A minibinder against a bacterial four-helix bundle protein

The starting design was a 71-residue minibinder that sat against a bacterial four-helix bundle protein, covering a short loop and the helices beside it. All structures and outcomes here were predicted by computer, and none was tested in the laboratory.

Target sequence: MDILQEKAYAFALRIVRLSEYLNNEKKEFILSKKILDSGTNIGLLIEEGKQGENRPDFVQKYSVANKEAFKSNFLLRLLRDSKKVTRTQSASLLTDCEELQKLLITSLKTARKNE

Starting binder sequence: MTDREVVKEVLRRAGLNPDDLSDEEFNELLAAYRRYRESGIPFPFAGVKEDTAGLSKSEAIRAILESFTPL

Folding the sequences together gives this model.
Amino acid sequence: MDILQEKAYAFALRIVRLSEYLNNEKKEFILSKKILDSGTNIGLLIEEGKQGENRPDFVQKYSVANKEAFKSNFLLRLLRDSKKVTRTQSASLLTDCEELQKLLITSLKTARKNE
Amino acid sequence: MTDREVVKEVLRRAGLNPDDLSDEEFNELLAAYRRYRESGIPFPFAGVKEDTAGLSKSEAIRAILESFTPL
């Protein structure tokens, strides 16, 4: 499993824990569902891209994964600024999310250059 | 840093003097930090000031306790 897959899976696990916290401790069910969906889709789409038949399929899946990562970043900042989580709680999640964004962007740049 | 030194630093960043806490208040924070440390996630001090800005002592302690719940 490559480093992007490992980090995306680790992030998904943390997002599951975040979703549980929001549901159980903050009674925030709507944003919890949104972040759970976007945060877990990053890794799912990376897995689909790895199984793709060709480079355009890989590029498409990674492009959508990157959009999910940007959506996750937005939702994490929204949760922080609406005080559903503290800045200290969200800081490392945002760092992990931004690392995934950078890795996906790099992978896409390489793939698109070779098109 | 020892666990106690971490808690004192967090309190200072929150604008609180650690010496102004009762033993009970301090020990509650210490226990919470020790549970947090088991997560393996490094505690990010940078957000403490913003998380506690403008809060009373009791509100600031509650915010710090919340921050010691690792996500």

The binder's Phe43 and Pro44, in a loop, rested on target Thr88. From its third helix, Glu50 formed a salt bridge with target Arg87, and Asp51 hydrogen-bonded to the backbone of target Arg87 and Thr88. In its fourth helix, Glu66 reached target Tyr21 and Lys26, while Ser67 hydrogen-bonded to target Thr86 and Thr88. The binder's tail, Thr69 to Leu71, lay along target Tyr21 and made backbone hydrogen bonds to target Arg14, Arg17 and Gln89. Each step applied several swaps to the binder in the best design so far and was compared with that design.

Step 1. With glutamine in place of Glu66 and lysine in place of Leu71, the design ranked far lower, and the swaps were dropped. No reliable binding pose emerged. Glu66 had paired with target Lys26, and Leu71 had lain against target Tyr21, Val85 and Gln89. Lysine would bring a charge to this partly nonpolar patch, near target Arg14, though either swap could have contributed.

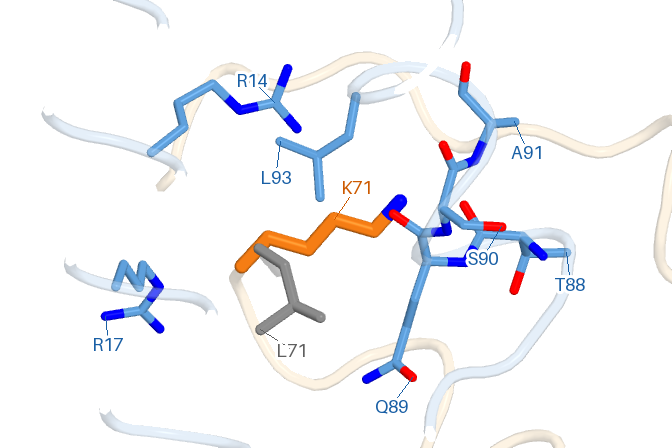
Lysine in place of Leu71, overlaid on the earlier pose near target Arg14, Arg17 and Gln89, with the old side chain gray, the new one orange and target residues blue. These views use one predicted model apiece and draw its polar contacts as dashes; a bond that most other predictions lack is treated as absent in the text.

Step 2. Phenylalanine in place of Ile41 and arginine in place of Asp51 were predicted to diminish binding sharply. The model could not place this variant with confidence. Ile41 had only grazed target Arg14 and Ser92, whereas Asp51 had been closely engaged with the target backbone. Arginine cannot accept hydrogen bonds as aspartate does, and target Arg87 may have repelled it.

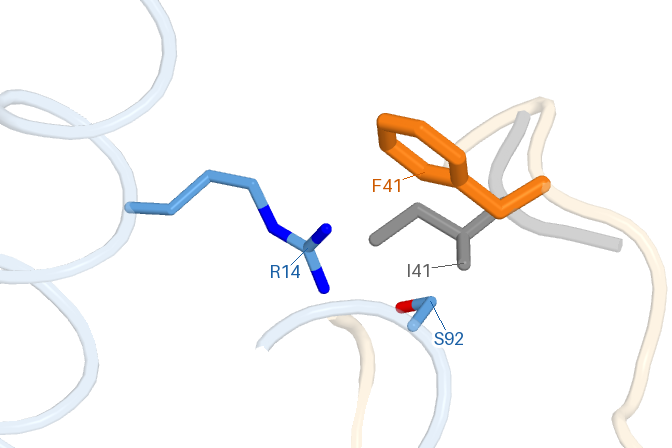
Phenylalanine in place of Ile41, overlaid on the earlier pose beside target Arg14 and Ser92.

Step 3. Tyrosine in place of Asp51, together with valine in place of Leu71, was far inferior by the score. The pose was again uncertain. A bulky ring probably suited the site beside target Thr86 and Arg87 less well than a compact carboxylate, and valine, though nonpolar, has less reach than leucine toward target Tyr21.

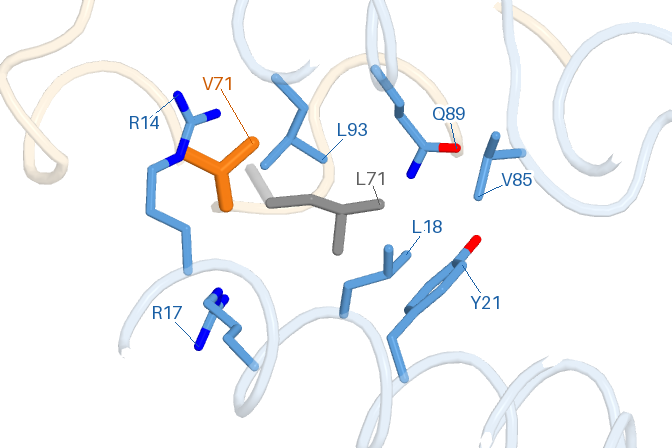
Valine in place of Leu71, overlaid on the earlier pose near target Tyr21, Val85 and Gln89.

Step 4. A variant with isoleucine in place of Phe43, arginine in place of Glu50 and alanine in place of Ser67 ranked far lower. It had no dependable pose to inspect. The swaps removed the ring on target Thr88, reversed the charge facing target Arg87 and deleted the hydroxyl that had bonded to target Thr86 and Thr88. Any of these could have mattered.

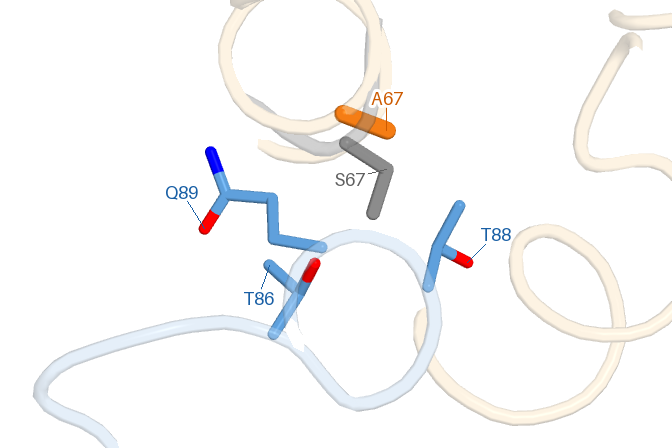
Alanine in place of Ser67, with target Thr86, Thr88 and Gln89.

Step 5. Asparagine in place of Phe43, leucine in place of Gly47 and histidine in place of Ser67 were predicted to diminish binding greatly, so the starting design remained the best so far. No convincing complex was found. Gly47 had just brushed target Arg87 and Thr88, and Ser67 had also adjoined that threonine. Enlarging both may have crowded it, while asparagine offered it less nonpolar surface than phenylalanine.

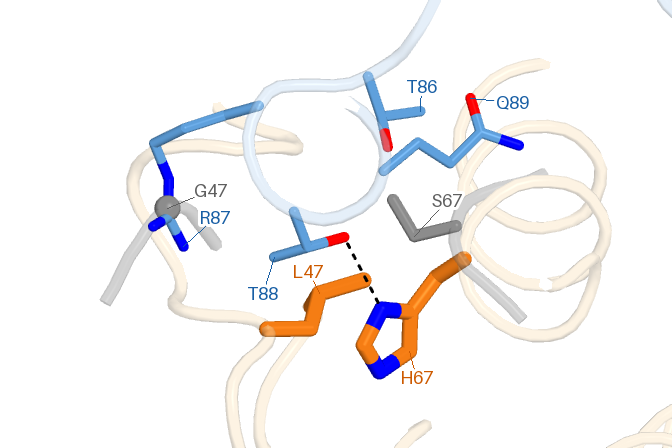
Histidine in place of Ser67 and leucine in place of Gly47, around target Thr86, Arg87 and Thr88.

Step 6. With alanine in place of Pro44 and isoleucine in place of Thr69, the design ranked far higher and became the best so far. Ala44 kept proline's contact with target Thr88 but gave up target Ala91. Like threonine, Ile69 leaned on target Tyr21 and bonded through its backbone to target Gln89. Binder Ser67 traded its hydrogen bond to target Thr88 for packing. These modest changes did not explain so large a gain. Isoleucine's more nonpolar side chain may have suited the tyrosine ring, or alanine may have let the binder's loop settle differently.

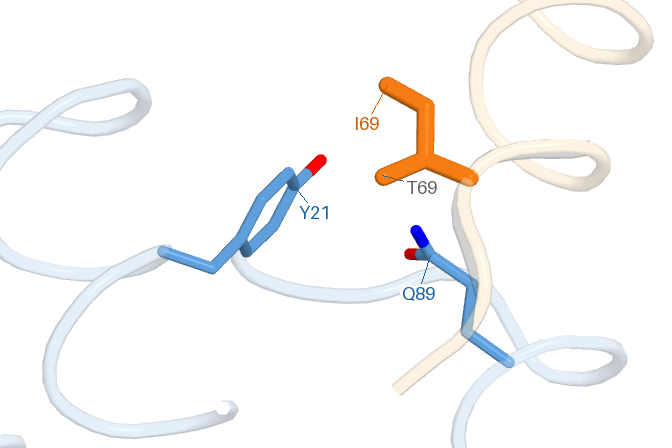
Isoleucine in place of Thr69, beside target Tyr21 and Gln89.

Step 7. The combination of leucine in place of Ile41, glutamate in place of Asp51 and glutamine in place of Ser67 was far inferior by the score and was discarded. Its placement was unreliable. Glutamate preserved the charge of Asp51 but was one carbon longer, which may have spoiled the bonds to the backbone of target Arg87 and Thr88. Glutamine likewise needed more room than serine beside target Thr86.

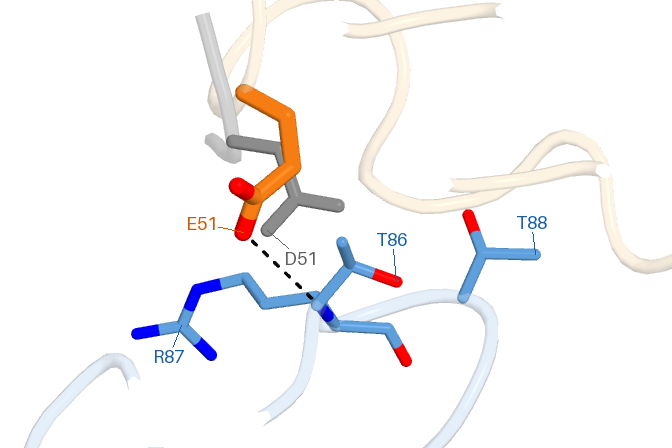
Glutamate in place of Asp51, with target Thr86, Arg87 and Thr88.

Step 8. Methionine in place of Phe43 and glycine in place of Ser67 gave a design that ranked lower. Both new residues made only glancing contact with the target. The hydrogen bond from position 67 to target Thr86 disappeared, and binder Ala44 also came away from target Thr88. Leaving that threonine less covered was a plausible cause.

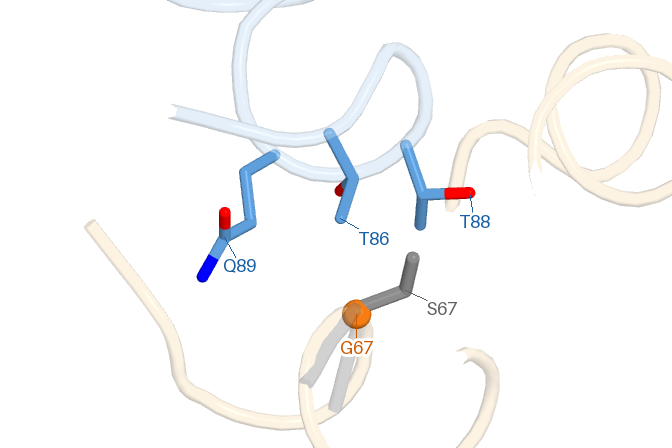
Glycine in place of Ser67, near target Thr86, Thr88 and Gln89.

Step 9. Proline in place of Ile41, lysine in place of Ala44 and leucine in place of Ile69 were predicted to diminish binding substantially. Pro41 made firmer contact with target Arg14, and Leu69 retained isoleucine's contacts. However, Lys44 lay against target Ser92 instead of Thr88, and binder Glu50 lost its salt bridge to target Arg87. Those losses may have outweighed the gains, which included binder Leu71 reaching target Leu18.

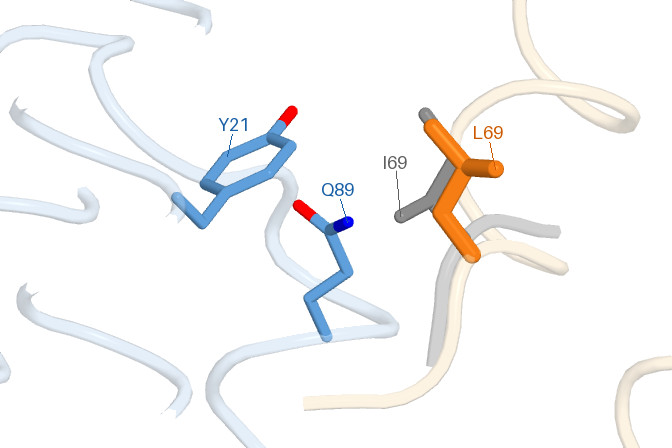
Leucine in place of Ile69, beside target Tyr21 and Gln89.

Step 10. With methionine in place of Glu50 and alanine in place of Leu71, the design ranked much lower. The model settled on no trustworthy pose. Methionine could not form a salt bridge with target Arg87, and alanine offered little surface to target Tyr21 and Gln89, so the swaps probably weakened separate anchor points at once.

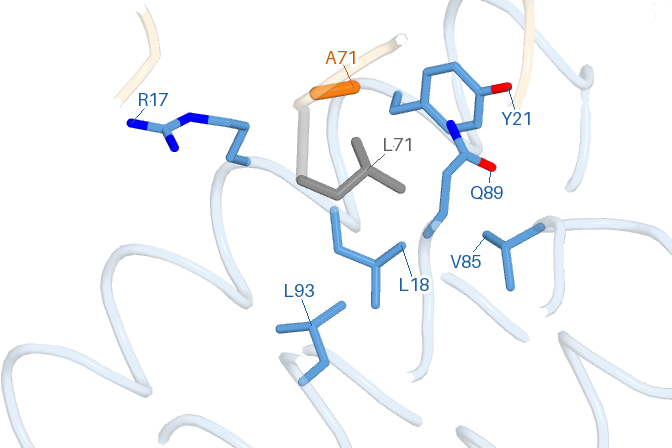
Alanine in place of Leu71, overlaid on the earlier pose near target Leu18, Tyr21, Val85 and Gln89.

Step 11. Leucine in place of Phe43, proline in place of Ala44 and asparagine in place of Ser67 were inferior by the score. Asn67 hydrogen-bonded to target Thr86 and Thr88, and binder Pro42, Ala46 and Leu71 picked up contacts. Yet Leu43 had no lasting hold on the target, and Pro44 only skimmed target Thr88. Binder Glu50 lost its salt bridge, and Ile69 its backbone bond to target Gln89. The new contacts apparently did not compensate.

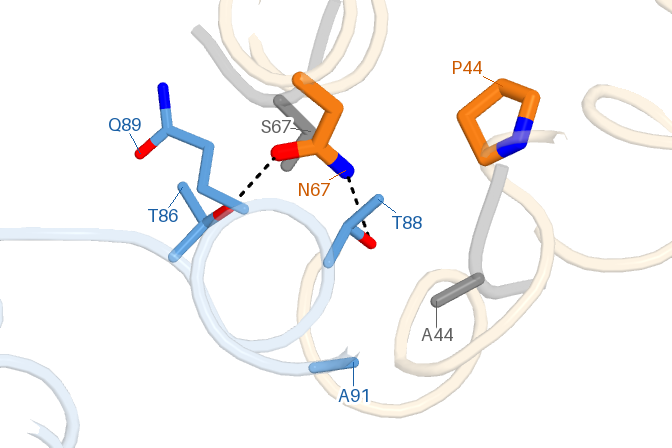
Asparagine in place of Ser67 and proline in place of Ala44, with target Thr86, Thr88 and Ala91.

Step 12. Glutamine in place of Glu66 and aspartate in place of Ser67 were predicted to boost binding, and both were carried forward. Gln66 gave up the salt bridge to target Lys26 but kept its contacts with target Tyr21, Thr86 and Gln89. Asp67 hydrogen-bonded to both target Thr86 and Thr88, where serine had bonded only to the former. A short carboxylate is a natural partner for threonine hydroxyls, which may explain the gain. Since glutamine was tolerated here, Lys71 became the likelier cause of the decline in step 1.

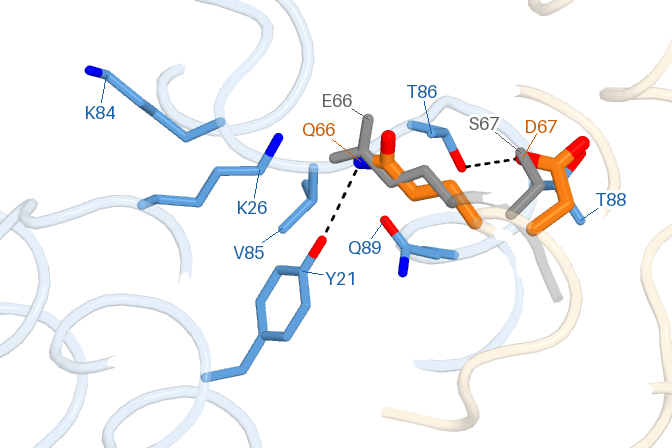
Glutamine in place of Glu66 and aspartate in place of Ser67, among target Tyr21, Lys26, Thr86, Thr88 and Gln89.

Step 13. A design with histidine in place of Phe43 and leucine in place of Gln66 ranked far lower. Its binding pose was left in doubt. Leucine could not reproduce the side-chain hydrogen bond to target Tyr21 that glutamate and glutamine had both made, and histidine presented a smaller, more polar ring to target Thr88.

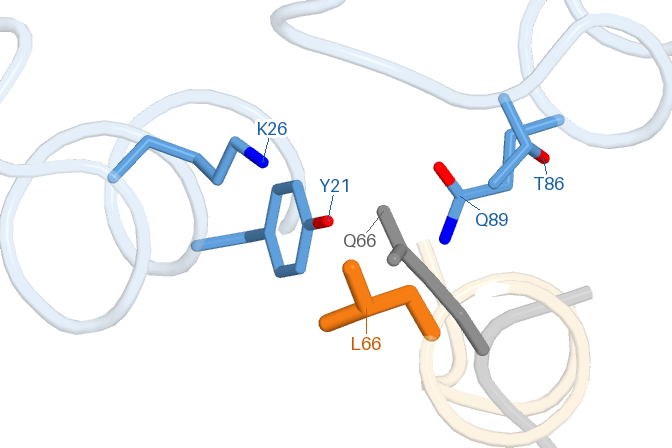
Leucine in place of Gln66, with target Tyr21, Lys26, Thr86 and Gln89.

Step 14. Tyrosine in place of Ile41 and glutamine in place of Ile69 proved far inferior by the score. Tyr41 stayed against target Arg14 and added a hydrogen bond to target Arg17. Gln69 kept the backbone bond to target Gln89 but no longer rested on target Tyr21. This suggested that covering the ring mattered more than the added bond, although the swaps were not tested separately.

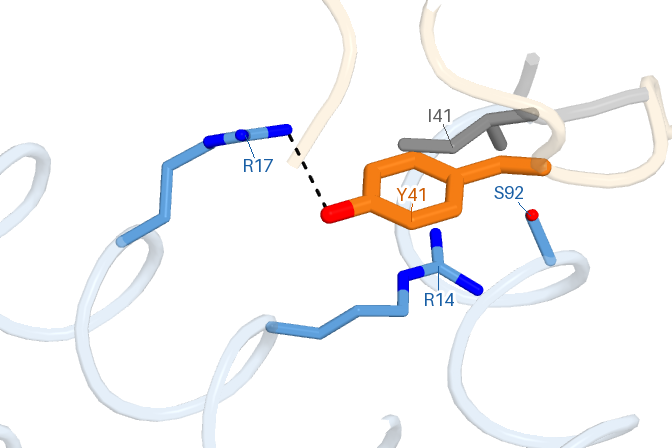
Tyrosine in place of Ile41, near target Arg14, Arg17 and Ser92.

Step 15. Methionine in place of Asp67 and threonine in place of Ile69 were predicted to diminish binding markedly. Met67 touched target Thr86 and Thr88 but hydrogen-bonded to neither. Thr69 kept isoleucine's contacts, with less nonpolar surface to offer. Binder Gln66 gained a bond to target Gln89, but Ala44, Val48 and Asp51 each lost a contact with the target threonines, suggesting a looser fit around them.

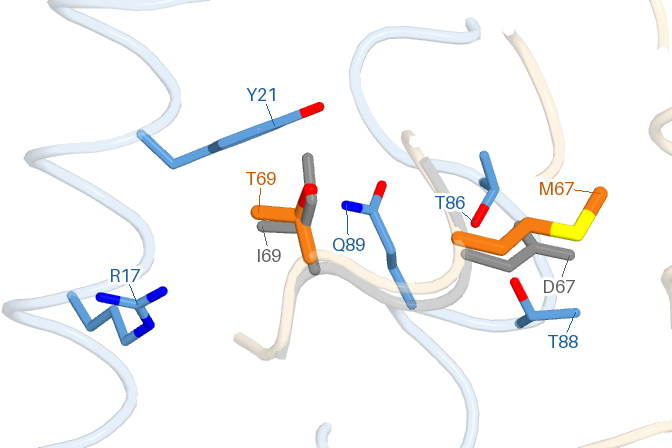
Methionine in place of Asp67 and threonine in place of Ile69, with target Tyr21, Thr86, Thr88 and Gln89.

Step 16. With alanine in place of Glu24, histidine in place of Tyr36 and alanine in place of Gly47, the design ranked higher and became the best so far. Positions 24 and 36, in the binder's second helix, had no persistent target contact before or after. Ala47 sat against target Arg87 and Thr88, which glycine had only brushed. Binder Pro42, Gln66 and Asp67 gained contacts, while Val48 and Leu71 lost some. The added methyl group may have filled a small gap and steadied the third helix, but the distant swaps could also have helped.

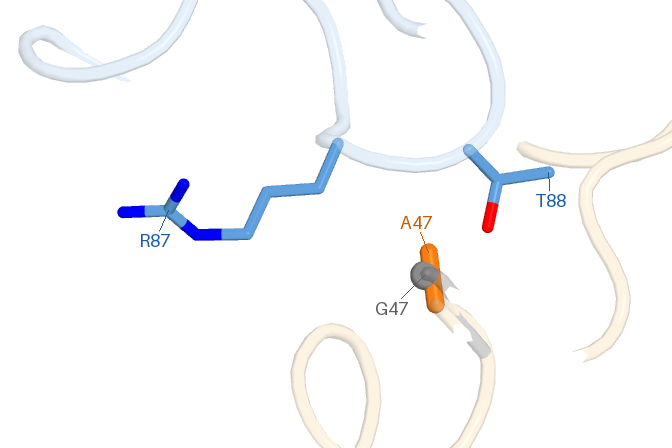
Alanine in place of Gly47, beside target Arg87 and Thr88.

Step 17. Tyrosine in place of both Phe43 and Leu71 ranked far lower. No well-defined complex was predicted. Position 43 gained only a hydroxyl, whereas position 71 gained a rigid ring that may not have fitted where leucine had met target Tyr21 and Gln89.

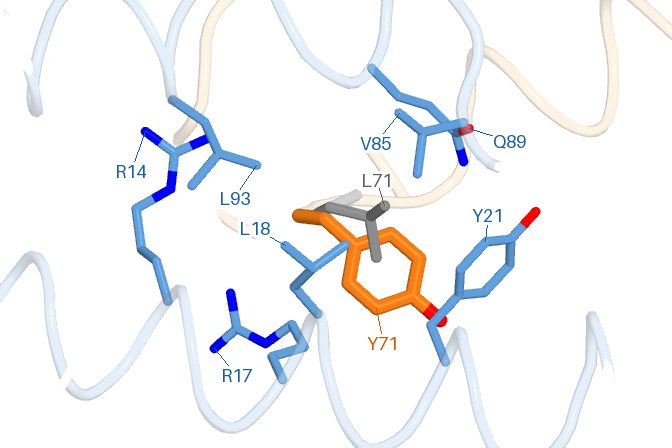
Tyrosine in place of Leu71, overlaid on the earlier pose near target Arg14, Tyr21 and Gln89.

Step 18. Histidine in place of Ala44 and glutamine in place of Asp67 were much inferior by the score. His44 contacted target Ala91 instead of Thr88. Gln67 kept a hydrogen bond to target Thr88 but lost the one to Thr86, and binder Gln66 lost its side-chain bond to target Gln89. Both replacements may have been too large for a close fit.

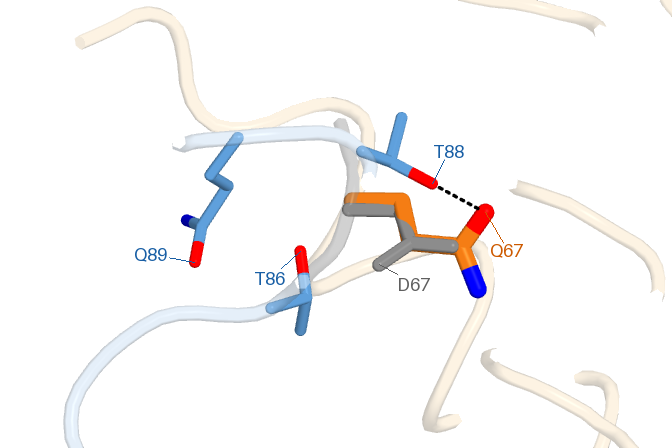
Glutamine in place of Asp67, with target Thr86, Thr88 and Gln89.

Step 19. Lysine in place of both Ala44 and Val48 was predicted to diminish binding strongly. Lys44 left target Thr88 for Ala91, Ser92 and Thr95. Valine had only grazed target Thr88, but Lys48 pressed its positive charge close to target Arg87. Binder Ala47 and Glu50 no longer packed against that arginine, although Ala46 did and Asp51 formed a salt bridge with it. Charge repulsion and the disturbed fit were plausible causes.

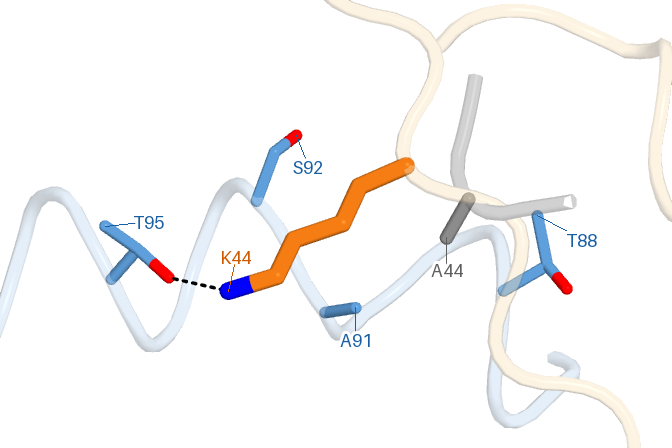
Lysine in place of Ala44, near target Thr88, Ala91, Ser92 and Thr95.

The best design overall came from step 16. It ranked far higher than the start and had a confidently predicted interface. It carried Ala44 and Ile69 from step 6, Gln66 and Asp67 from step 12, and Ala24, His36 and Ala47 from step 16.

Final binder sequence: MTDREVVKEVLRRAGLNPDDLSDAEFNELLAAYRRHRESGIPFAFAAVKEDTAGLSKSEAIRAILQDFIPL

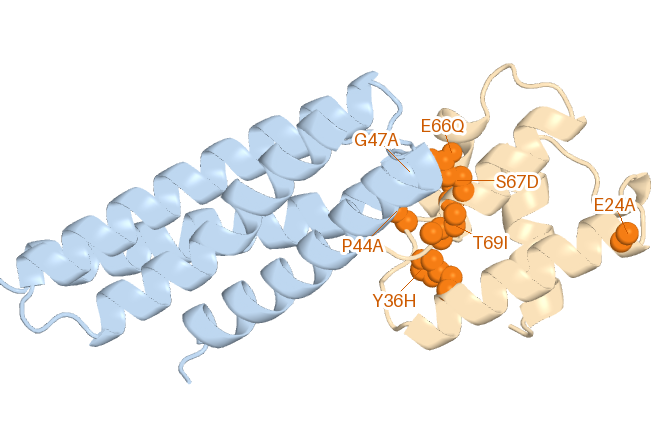
The final complex, with the target pale blue, the binder pale orange and side chains that differ from the start shown as orange spheres.

Because swaps always came in groups, the preferences at single positions remained inferences. The predictions favored a close fit around target Thr86, Arg87 and Thr88. On the binder, that meant short hydrogen-bond acceptors at Asp51 and Asp67, a negative charge at Glu50 facing the arginine, the ring of Phe43 on target Thr88, and small side chains at Ala44 and Ala47. Around target Tyr21 and Gln89, they favored a hydrogen-bonding side chain at binder position 66, which did not need a charge, and branched nonpolar side chains at Ile69 and Leu71. Binder Ile41 and Pro42 added contacts with target Arg14 and Ser92.

The predictions argued against positive charges near target Arg87, bulky residues at binder positions 44 and 47, and long side chains at 51 and 67. Every variant that replaced binder Ile41, Phe43, Glu50, Asp51 or Leu71 ranked lower. Extra contacts at the edge of the site did not appear to make up for a poorer fit on target Thr88 or Tyr21.